# Nanobody recognition of a bacterial endonuclease domain-containing protein

The target, a bacterial endonuclease domain-containing protein: MDKITRDKARELRHHPTPQERKLWQYLRGRRLGGFRFRRQHPVGPYILDFYCCERRLAVELDSSQHSFPEHGERDSDRSQTLQAEGIRVLRFWNLDIDRRLQVVAEEIFRALEEV

The starting nanobody, numbered sequentially along its chain: QVQLVESGGGLVQAGDSLRLACAASGITISDYVMGWFRQAPGKEREYIARILPALGRTYYADSVKGRYTISRDNAKNTAYLQMNSLKPEDTANYYCAAAEFPSFGLDEEDADYWGQGTQVTVSS

Predicted starting complex, target first:
Amino acid sequence: MDKITRDKARELRHHPTPQERKLWQYLRGRRLGGFRFRRQHPVGPYILDFYCCERRLAVELDSSQHSFPEHGERDSDRSQTLQAEGIRVLRFWNLDIDRRLQVVAEEIFRALEEV
Amino acid sequence: QVQLVESGGGLVQAGDSLRLACAASGITISDYVMGWFRQAPGKEREYIARILPALGRTYYADSVKGRYTISRDNAKNTAYLQMNSLKPEDTANYYCAAAEFPSFGLDEEDADYWGQGTQVTVSS
């Protein structure tokens, strides 16, 4: 039925990707340097993958399918909105999560230590 | 069985240098945050330095910045602490510690393994 199909689509849209789940194991419970992260944090019309309020630091994961030239208009508007809120953004490819997760976590920690 | 064995401690004069070594077995230090702590008589154990496993980035307590350097040799599975311009207040028992990534905290509770300590005494 249409309801079952819609419920499955909603469920899929709300489920974290495998890479989001991997990174969350490093961030949850204040595990990364004692800083608290939240998932799927809303800021205006945008949703941040991971956000540390204490440092106003967002971490976003992009699929390898976004390795082609950037989509300038979308990123510009989003960047201006986040900049107006004083939010710093680190971006990593999903491939970085799969292959170099320790490096990703160390870069996030470095950014948290920067004021 | 994991072992961390510190060496290189001893009695030195103020202004001298010392290098401590922490030889590890049972773990591969390139997978761990390696760190040094110290405990002066009658005081709480104090974090002094750590080195992160993947990129080798180092961090120091303010009390030792500019005088101490933490390093590692992955081929020898050994971490080091180079201590320069030593002062009498640096007198303490020095401990090597290892924490499974991603623990990056400064607290003793973050460490998974500890060495037995090596005594450093700095005379005036």

Every structure and every effect on binding described here is a computer prediction, not a measurement.

## 1. L52G, R57Q, Y59V and F101G

The starting nanobody is the first template, the design against which a mutant is compared. In its CDR2 loop, L52 rests against target E106, R57 against R110 and Y59 against F109. In CDR3, F101 touches target Y26, Q102 and A105.

The mutant ranks worse and is dropped. It cannot be placed reliably on the target, probably because shrinking these side chains removes too much contact surface.

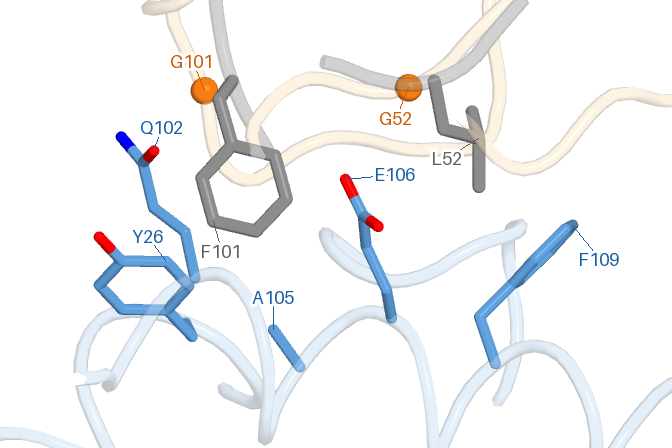
F101G and L52G near target Y26, Q102, A105, E106 and F109, with old side chains in gray, new ones in orange and target residues in blue. These views use one predicted model apiece and draw its polar contacts as dashes; a bond that most other predictions lack is treated as absent in the text.

## 2. Y59L, P102S and F104L

Binder Y59 lies against target F109, P102 meets Y26, and F104 spans L32, E106 and F109.

These substitutions are predicted to be harmful and are not kept. No trustworthy complex emerges. Losing both aromatic rings beside F109 may matter, as may freeing the backbone that proline restrains.

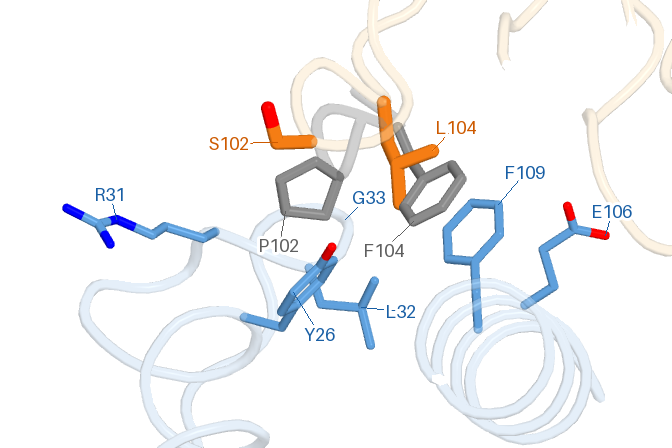
F104L and P102S beside target Y26, R31, L32, G33, E106 and F109.

## 3. R50K, R57Y and F104L

In CDR2, R50 touches target F109, while R57 sits close to the like charge of target R110. In CDR3, F104 covers target L32, E106 and F109.

This mutant scores above the template and replaces it. K50 and L104 keep their predecessors' partners, whereas Y57 lies against target E107 and R110 and hydrogen-bonds to both. Trading charge repulsion for a neutral, hydrogen-bonding ring is a plausible explanation, although the three effects cannot be separated here.

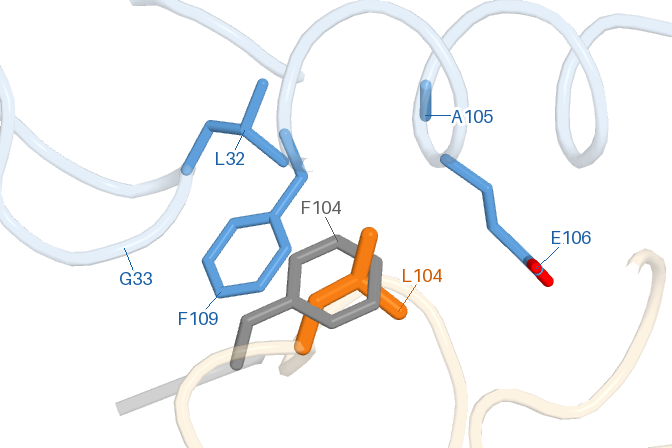
F104L among target L32, G33, A105, E106 and F109.

## 4. K50M and Y59W

Binder K50 and Y59 both contact target F109, and Y59 now also reaches E113.

The pair is predicted to destabilize the complex, so the template stands. The mutant's position on the target is uncertain. Tryptophan may be too bulky here, or the lysine's charge may be useful.

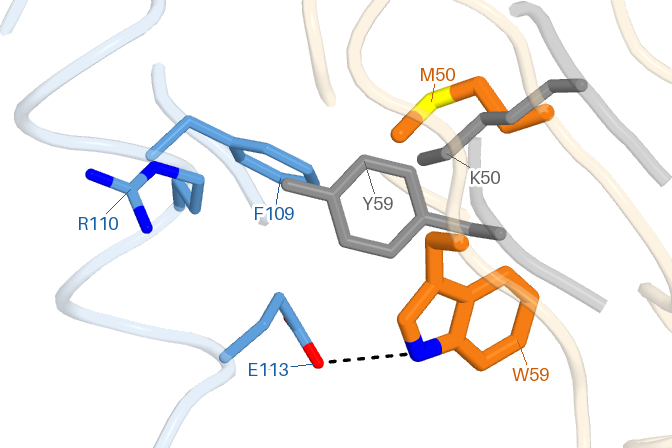
Y59W and K50M near target F109, R110 and E113.

## 5. L55T

The CDR2 residue L55 leans on target V103 and E107, and its backbone hydrogen-bonds to E106.

Threonine is predicted to stabilize the complex and is carried forward. T55 retains the V103 contact and the backbone bond, gives up E107, and adds a side-chain hydrogen bond to E106. Binder A54 also gains contact with V103. Threonine seems to suit this mixed surface, offering a methyl group for the valine and a hydroxyl for the glutamate.

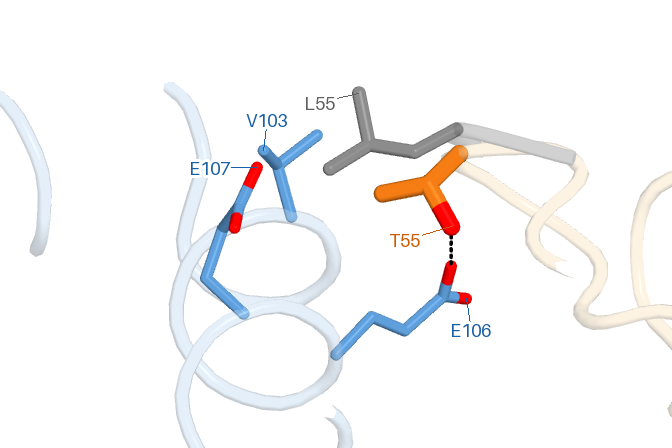
L55T with target V103, E106 and E107.

## 6. L52S, Y57W and P102E

Binder L52 contacts target E106 and F109, and Y57 hydrogen-bonds to E107 and R110. In CDR3, P102 only grazes target Y26, R31, L32 and G33.

The mutant ranks far worse and is discarded. With no dependable structure, the cause is open: it loses both a hydrophobic side chain and the tyrosine hydroxyl, and gains a charge.

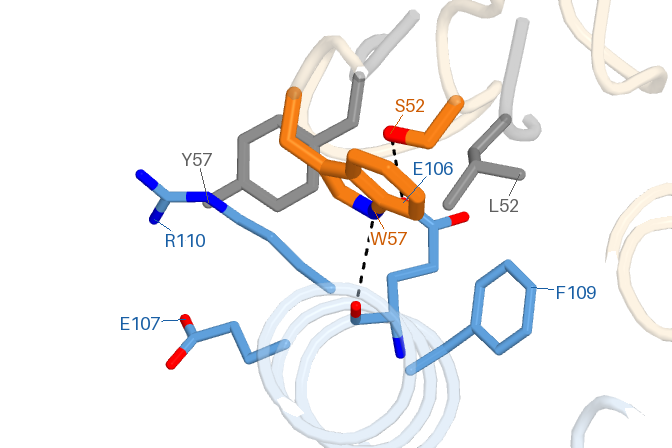
Y57W and L52S near target E106, E107, F109 and R110.

## 7. L104M

In CDR3, L104 sits against target L32, E106 and F109.

Methionine is predicted to be harmless but no real gain, and the template keeps leucine. M104 holds L32 and F109 and releases E106, which binder F101 now touches. This greasy patch apparently accepts either aliphatic side chain.

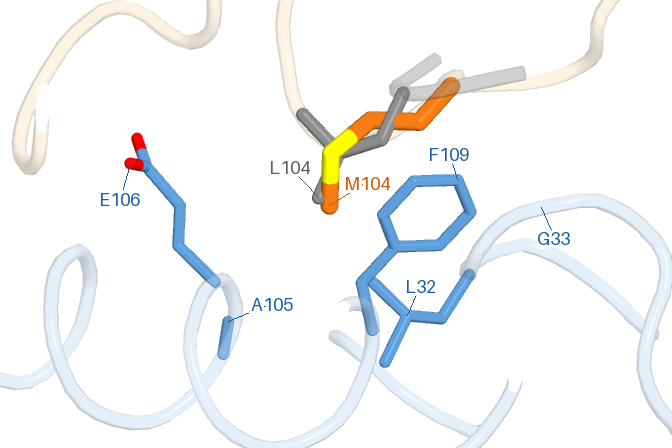
L104M among target L32, G33, A105, E106 and F109.

## 8. D107R

Binder D107, in CDR3, has no lasting contact with the target.

The mutant scores level with the template and is not adopted. Arginine finds no regular partner either, which probably explains why reversing the charge matters so little.

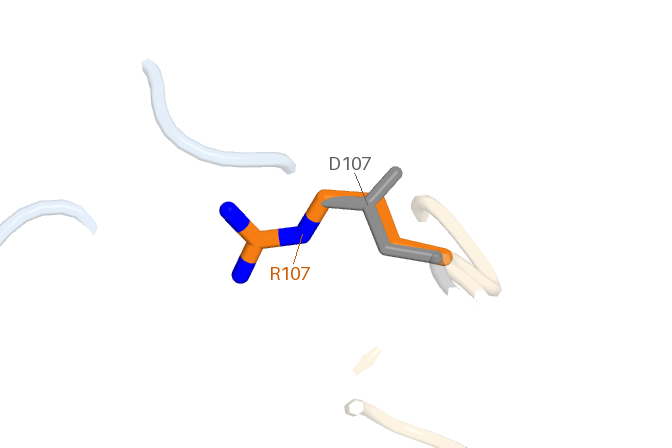
D107R, with no target residue near enough to be drawn.

## 9. Y57R

This substitution restores the starting residue in place of the tyrosine that hydrogen-bonds to target E107 and R110.

The reversion is predicted to be harmful, and tyrosine stays. R57 forms a salt bridge with E107 but again lies near the positive R110, and binder T55 loses its contact with V103. Beside a pair of opposite charges, a charged side chain attracts one and repels the other, so a neutral polar ring is likely the better fit.

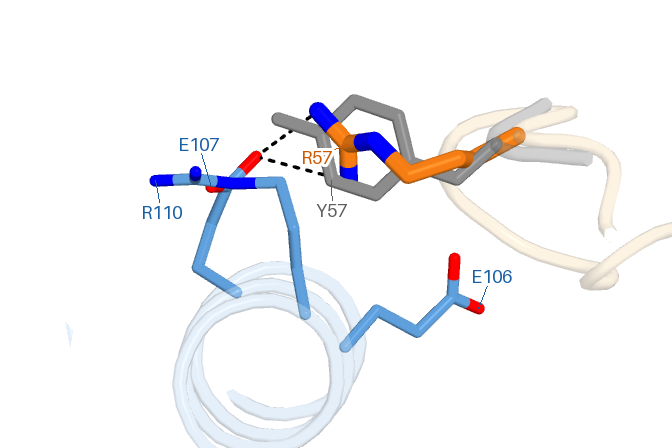
Y57R beside target E106, E107 and R110.

## 10. Y57K

Lysine now replaces the same tyrosine, which lies across target E107 and R110.

This mutant scores far below the template and is set aside. No credible binding arrangement is found. Lysine presumably meets the same repulsion as arginine, without a flat group to stack against R110.

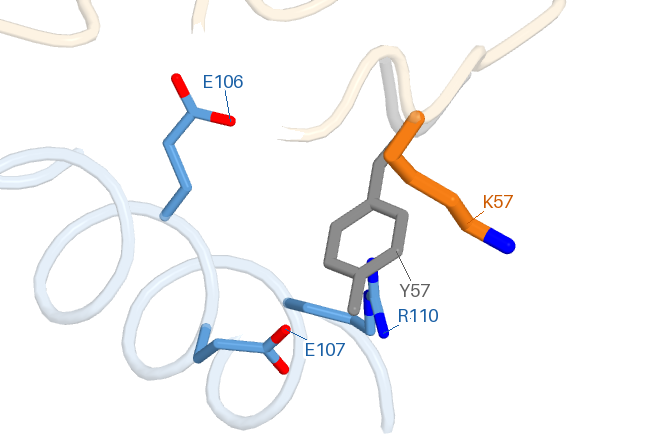
Y57K beside target E106, E107 and R110.

## 11. K50L, A54G, Y57W and Y59V

All four positions are in CDR2. K50 touches target F109, and Y59 touches F109 and E113. A54 nestles against target Q102 and V103 with a backbone hydrogen bond to E106, while Y57 engages E107 and R110.

The combination is predicted to destabilize the complex severely, leaving the template unchanged. The mutant has no well-defined placement. Glycine may loosen the loop just as both tyrosines lose their contacts, but no single substitution can be blamed.

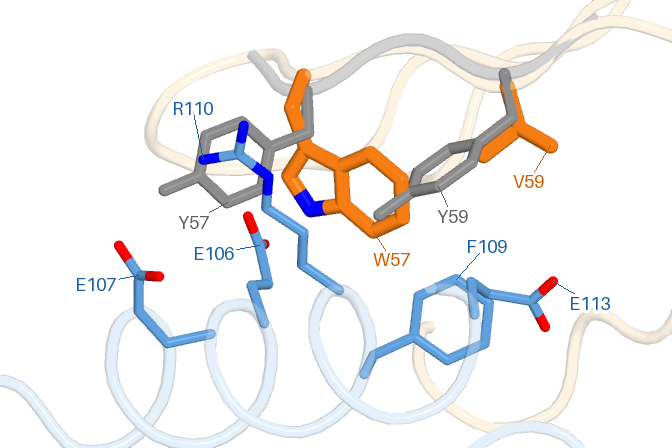
Y57W and Y59V near target E106, E107, F109, R110 and E113, with the mutant overlaid on the template's pose.

## 12. P102L, L104M, D107R and A111Y

These substitutions all fall in CDR3. P102 brushes target Y26, R31, L32 and G33, and L104 contacts L32, E106 and F109. Binder D107 and A111 make no persistent contact.

Together they are predicted to be helpful, and the mutant becomes the template. L102 settles against target Y26 and R31 and forms a backbone-to-backbone hydrogen bond with G33. M104 extends its reach to target G33 and A105, while R107 and Y111 remain unengaged. Binder A54 and F101 gain contact with target E106, as P53 loses it and L52 leaves F109.

Since L104M and D107R each change little alone, P102L is the likeliest contributor: leucine brings a larger hydrophobic side chain and the backbone NH that proline lacks. A role for A111Y, or for the combination, cannot be excluded.

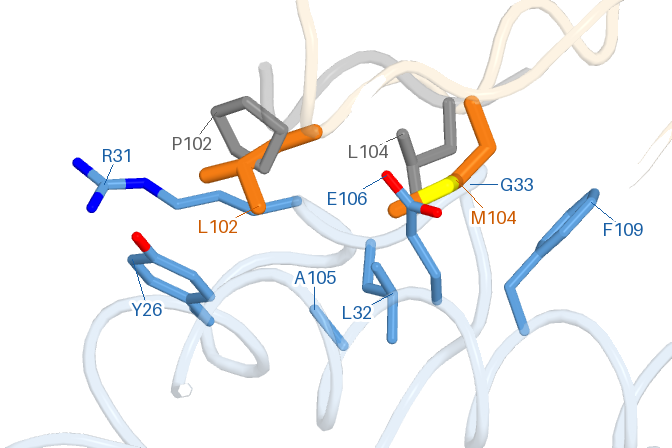
L104M and P102L with target Y26, R31, L32, G33, A105, E106 and F109.

## 13. L52F, P53I, Y57N and Y59L

In CDR2, L52 rests on target E106, which P53 only skims. Y57 bonds to target E107 and R110, and Y59 meets F109.

The mutant ranks far worse than the template and is abandoned. Its complex is too uncertain to interpret. Removing both tyrosine rings while altering the loop's proline could well disrupt this whole face.

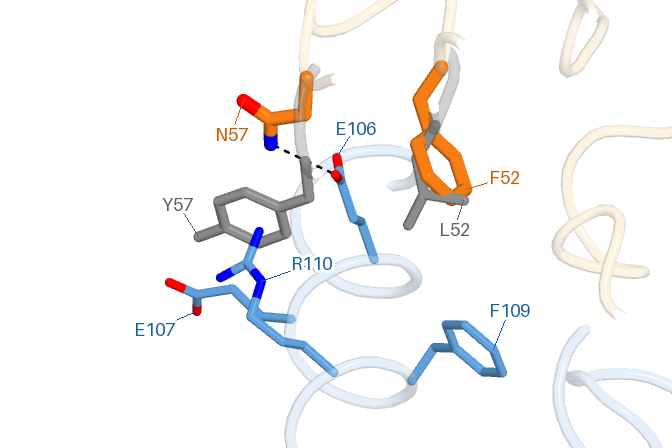
Y57N and L52F near target E106, E107, F109 and R110.

## 14. E100D and L106V

Both substitutions shorten a CDR3 side chain. Binder E100 has no consistent target partner, and binder L106 touches target F109.

The mutant ranks better and takes over as the template. V106 keeps F109 and also meets target G33, while D100 stays out of contact. The compact valine may fit more snugly against the target's loop, though an indirect effect of D100 on CDR3 shape is also possible.

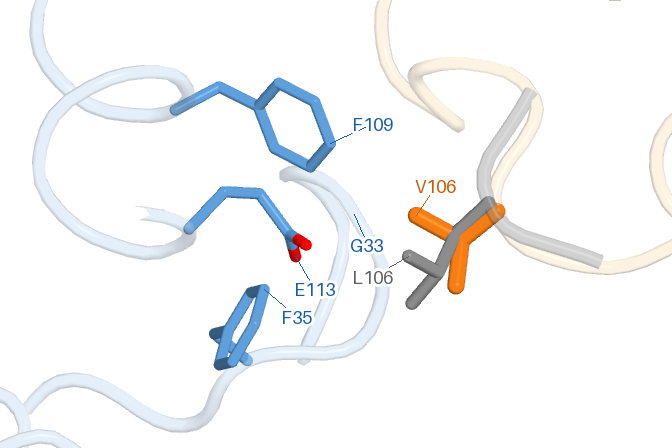
L106V near target G33, F35, F109 and E113.

## 15. Y57W, Y59H and L102I

Binder Y57 now lies against target E107 and R110, hydrogen-bonding to E107, and Y59 contacts F109. Binder L102 touches target Y26 and bonds to the G33 backbone.

The mutant scores below the template and is not retained. W57 keeps only R110, and H59 has no steady partner. I102 preserves the G33 bond and touches Y26 and R31, so the cost more likely arises in CDR2.

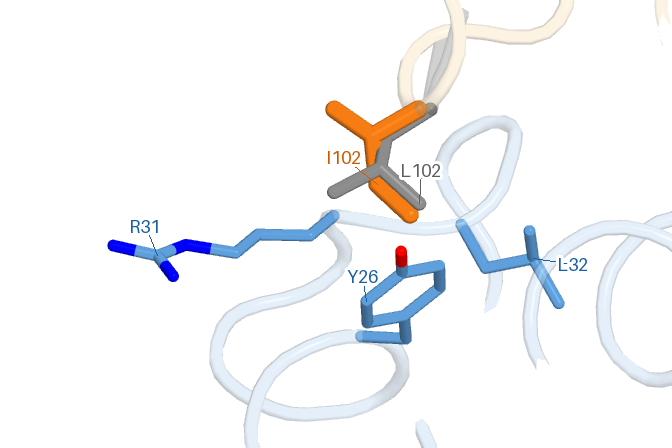
L102I with target Y26, R31 and L32.

## 16. Y59R and L102V

Binder Y59 sits against target F109, while L102 meets Y26 and hydrogen-bonds to the backbone of G33.

The pair is predicted to destabilize the complex, and the template is kept. R59 trades F109 for a salt bridge with target E113. V102 touches Y26 and R31 but lacks the G33 bond, and binder Y57 loses its hold on E107. The new ion pair apparently cannot repay these losses.

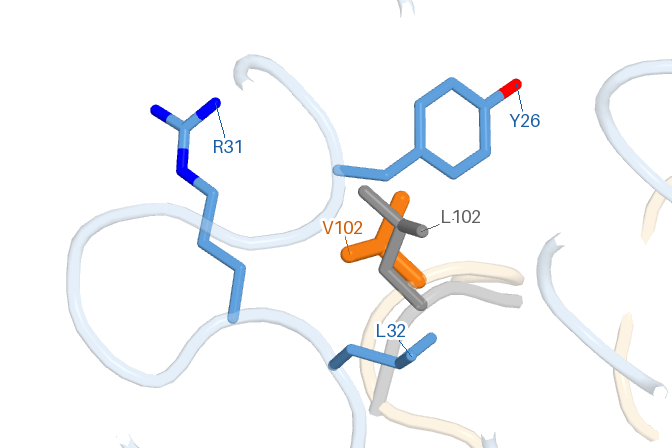
L102V with target Y26, R31 and L32.

## The final design and what the target favors

The best design is mutant 14, which carries R50K, L55T, R57Y, E100D, P102L, F104M, L106V, D107R and A111Y. It ranks far better than the starting nanobody, and its interface is predicted with confidence.

Final sequence: QVQLVESGGGLVQAGDSLRLACAASGITISDYVMGWFRQAPGKEREYIAKILPATGYTYYADSVKGRYTISRDNAKNTAYLQMNSLKPEDTANYYCAAADFLSMGVREEDYDYWGQGTQVTVSS

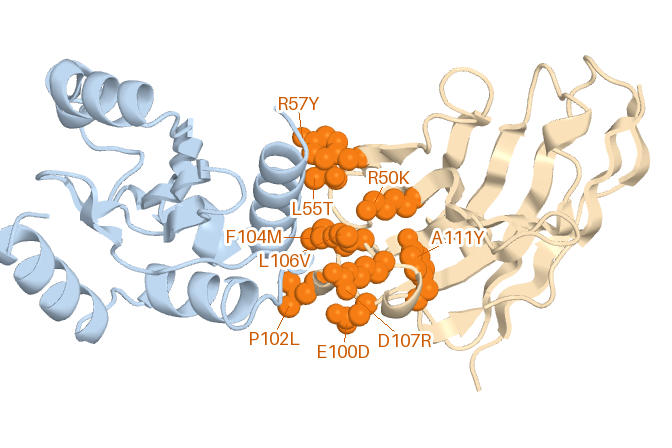
The final complex, with the target in pale blue, the binder in pale orange and the side chains that differ from the start as orange spheres.

The predictions favor a CDR2 that matches the target's charged helical surface with neutral hydrogen-bonding groups. The best evidence, from single substitutions, supports threonine at binder position 55, beside target V103 and E106, and tyrosine at 57, across E107 and R110. Binder L52 and A54 support this arrangement at E106, while K50 and Y59 cover target F109.

In CDR3, the predictions favor hydrophobic side chains: F101 against target Y26, Q102, A105 and E106, leucine or methionine at 104 against L32 and F109, and valine at 106 beside G33 and F109. At 102 they favor leucine, whose backbone bonds to target G33. The preferences at 102 and 106 rest on combined substitutions, and binder positions 100, 107 and 111 make no lasting contact.

The clearest thing to avoid is a positive charge at binder position 57, even when it gains a salt bridge. Replacing L52 or Y59 also looks risky, since every mutant that does so ranks worse, although always alongside other substitutions.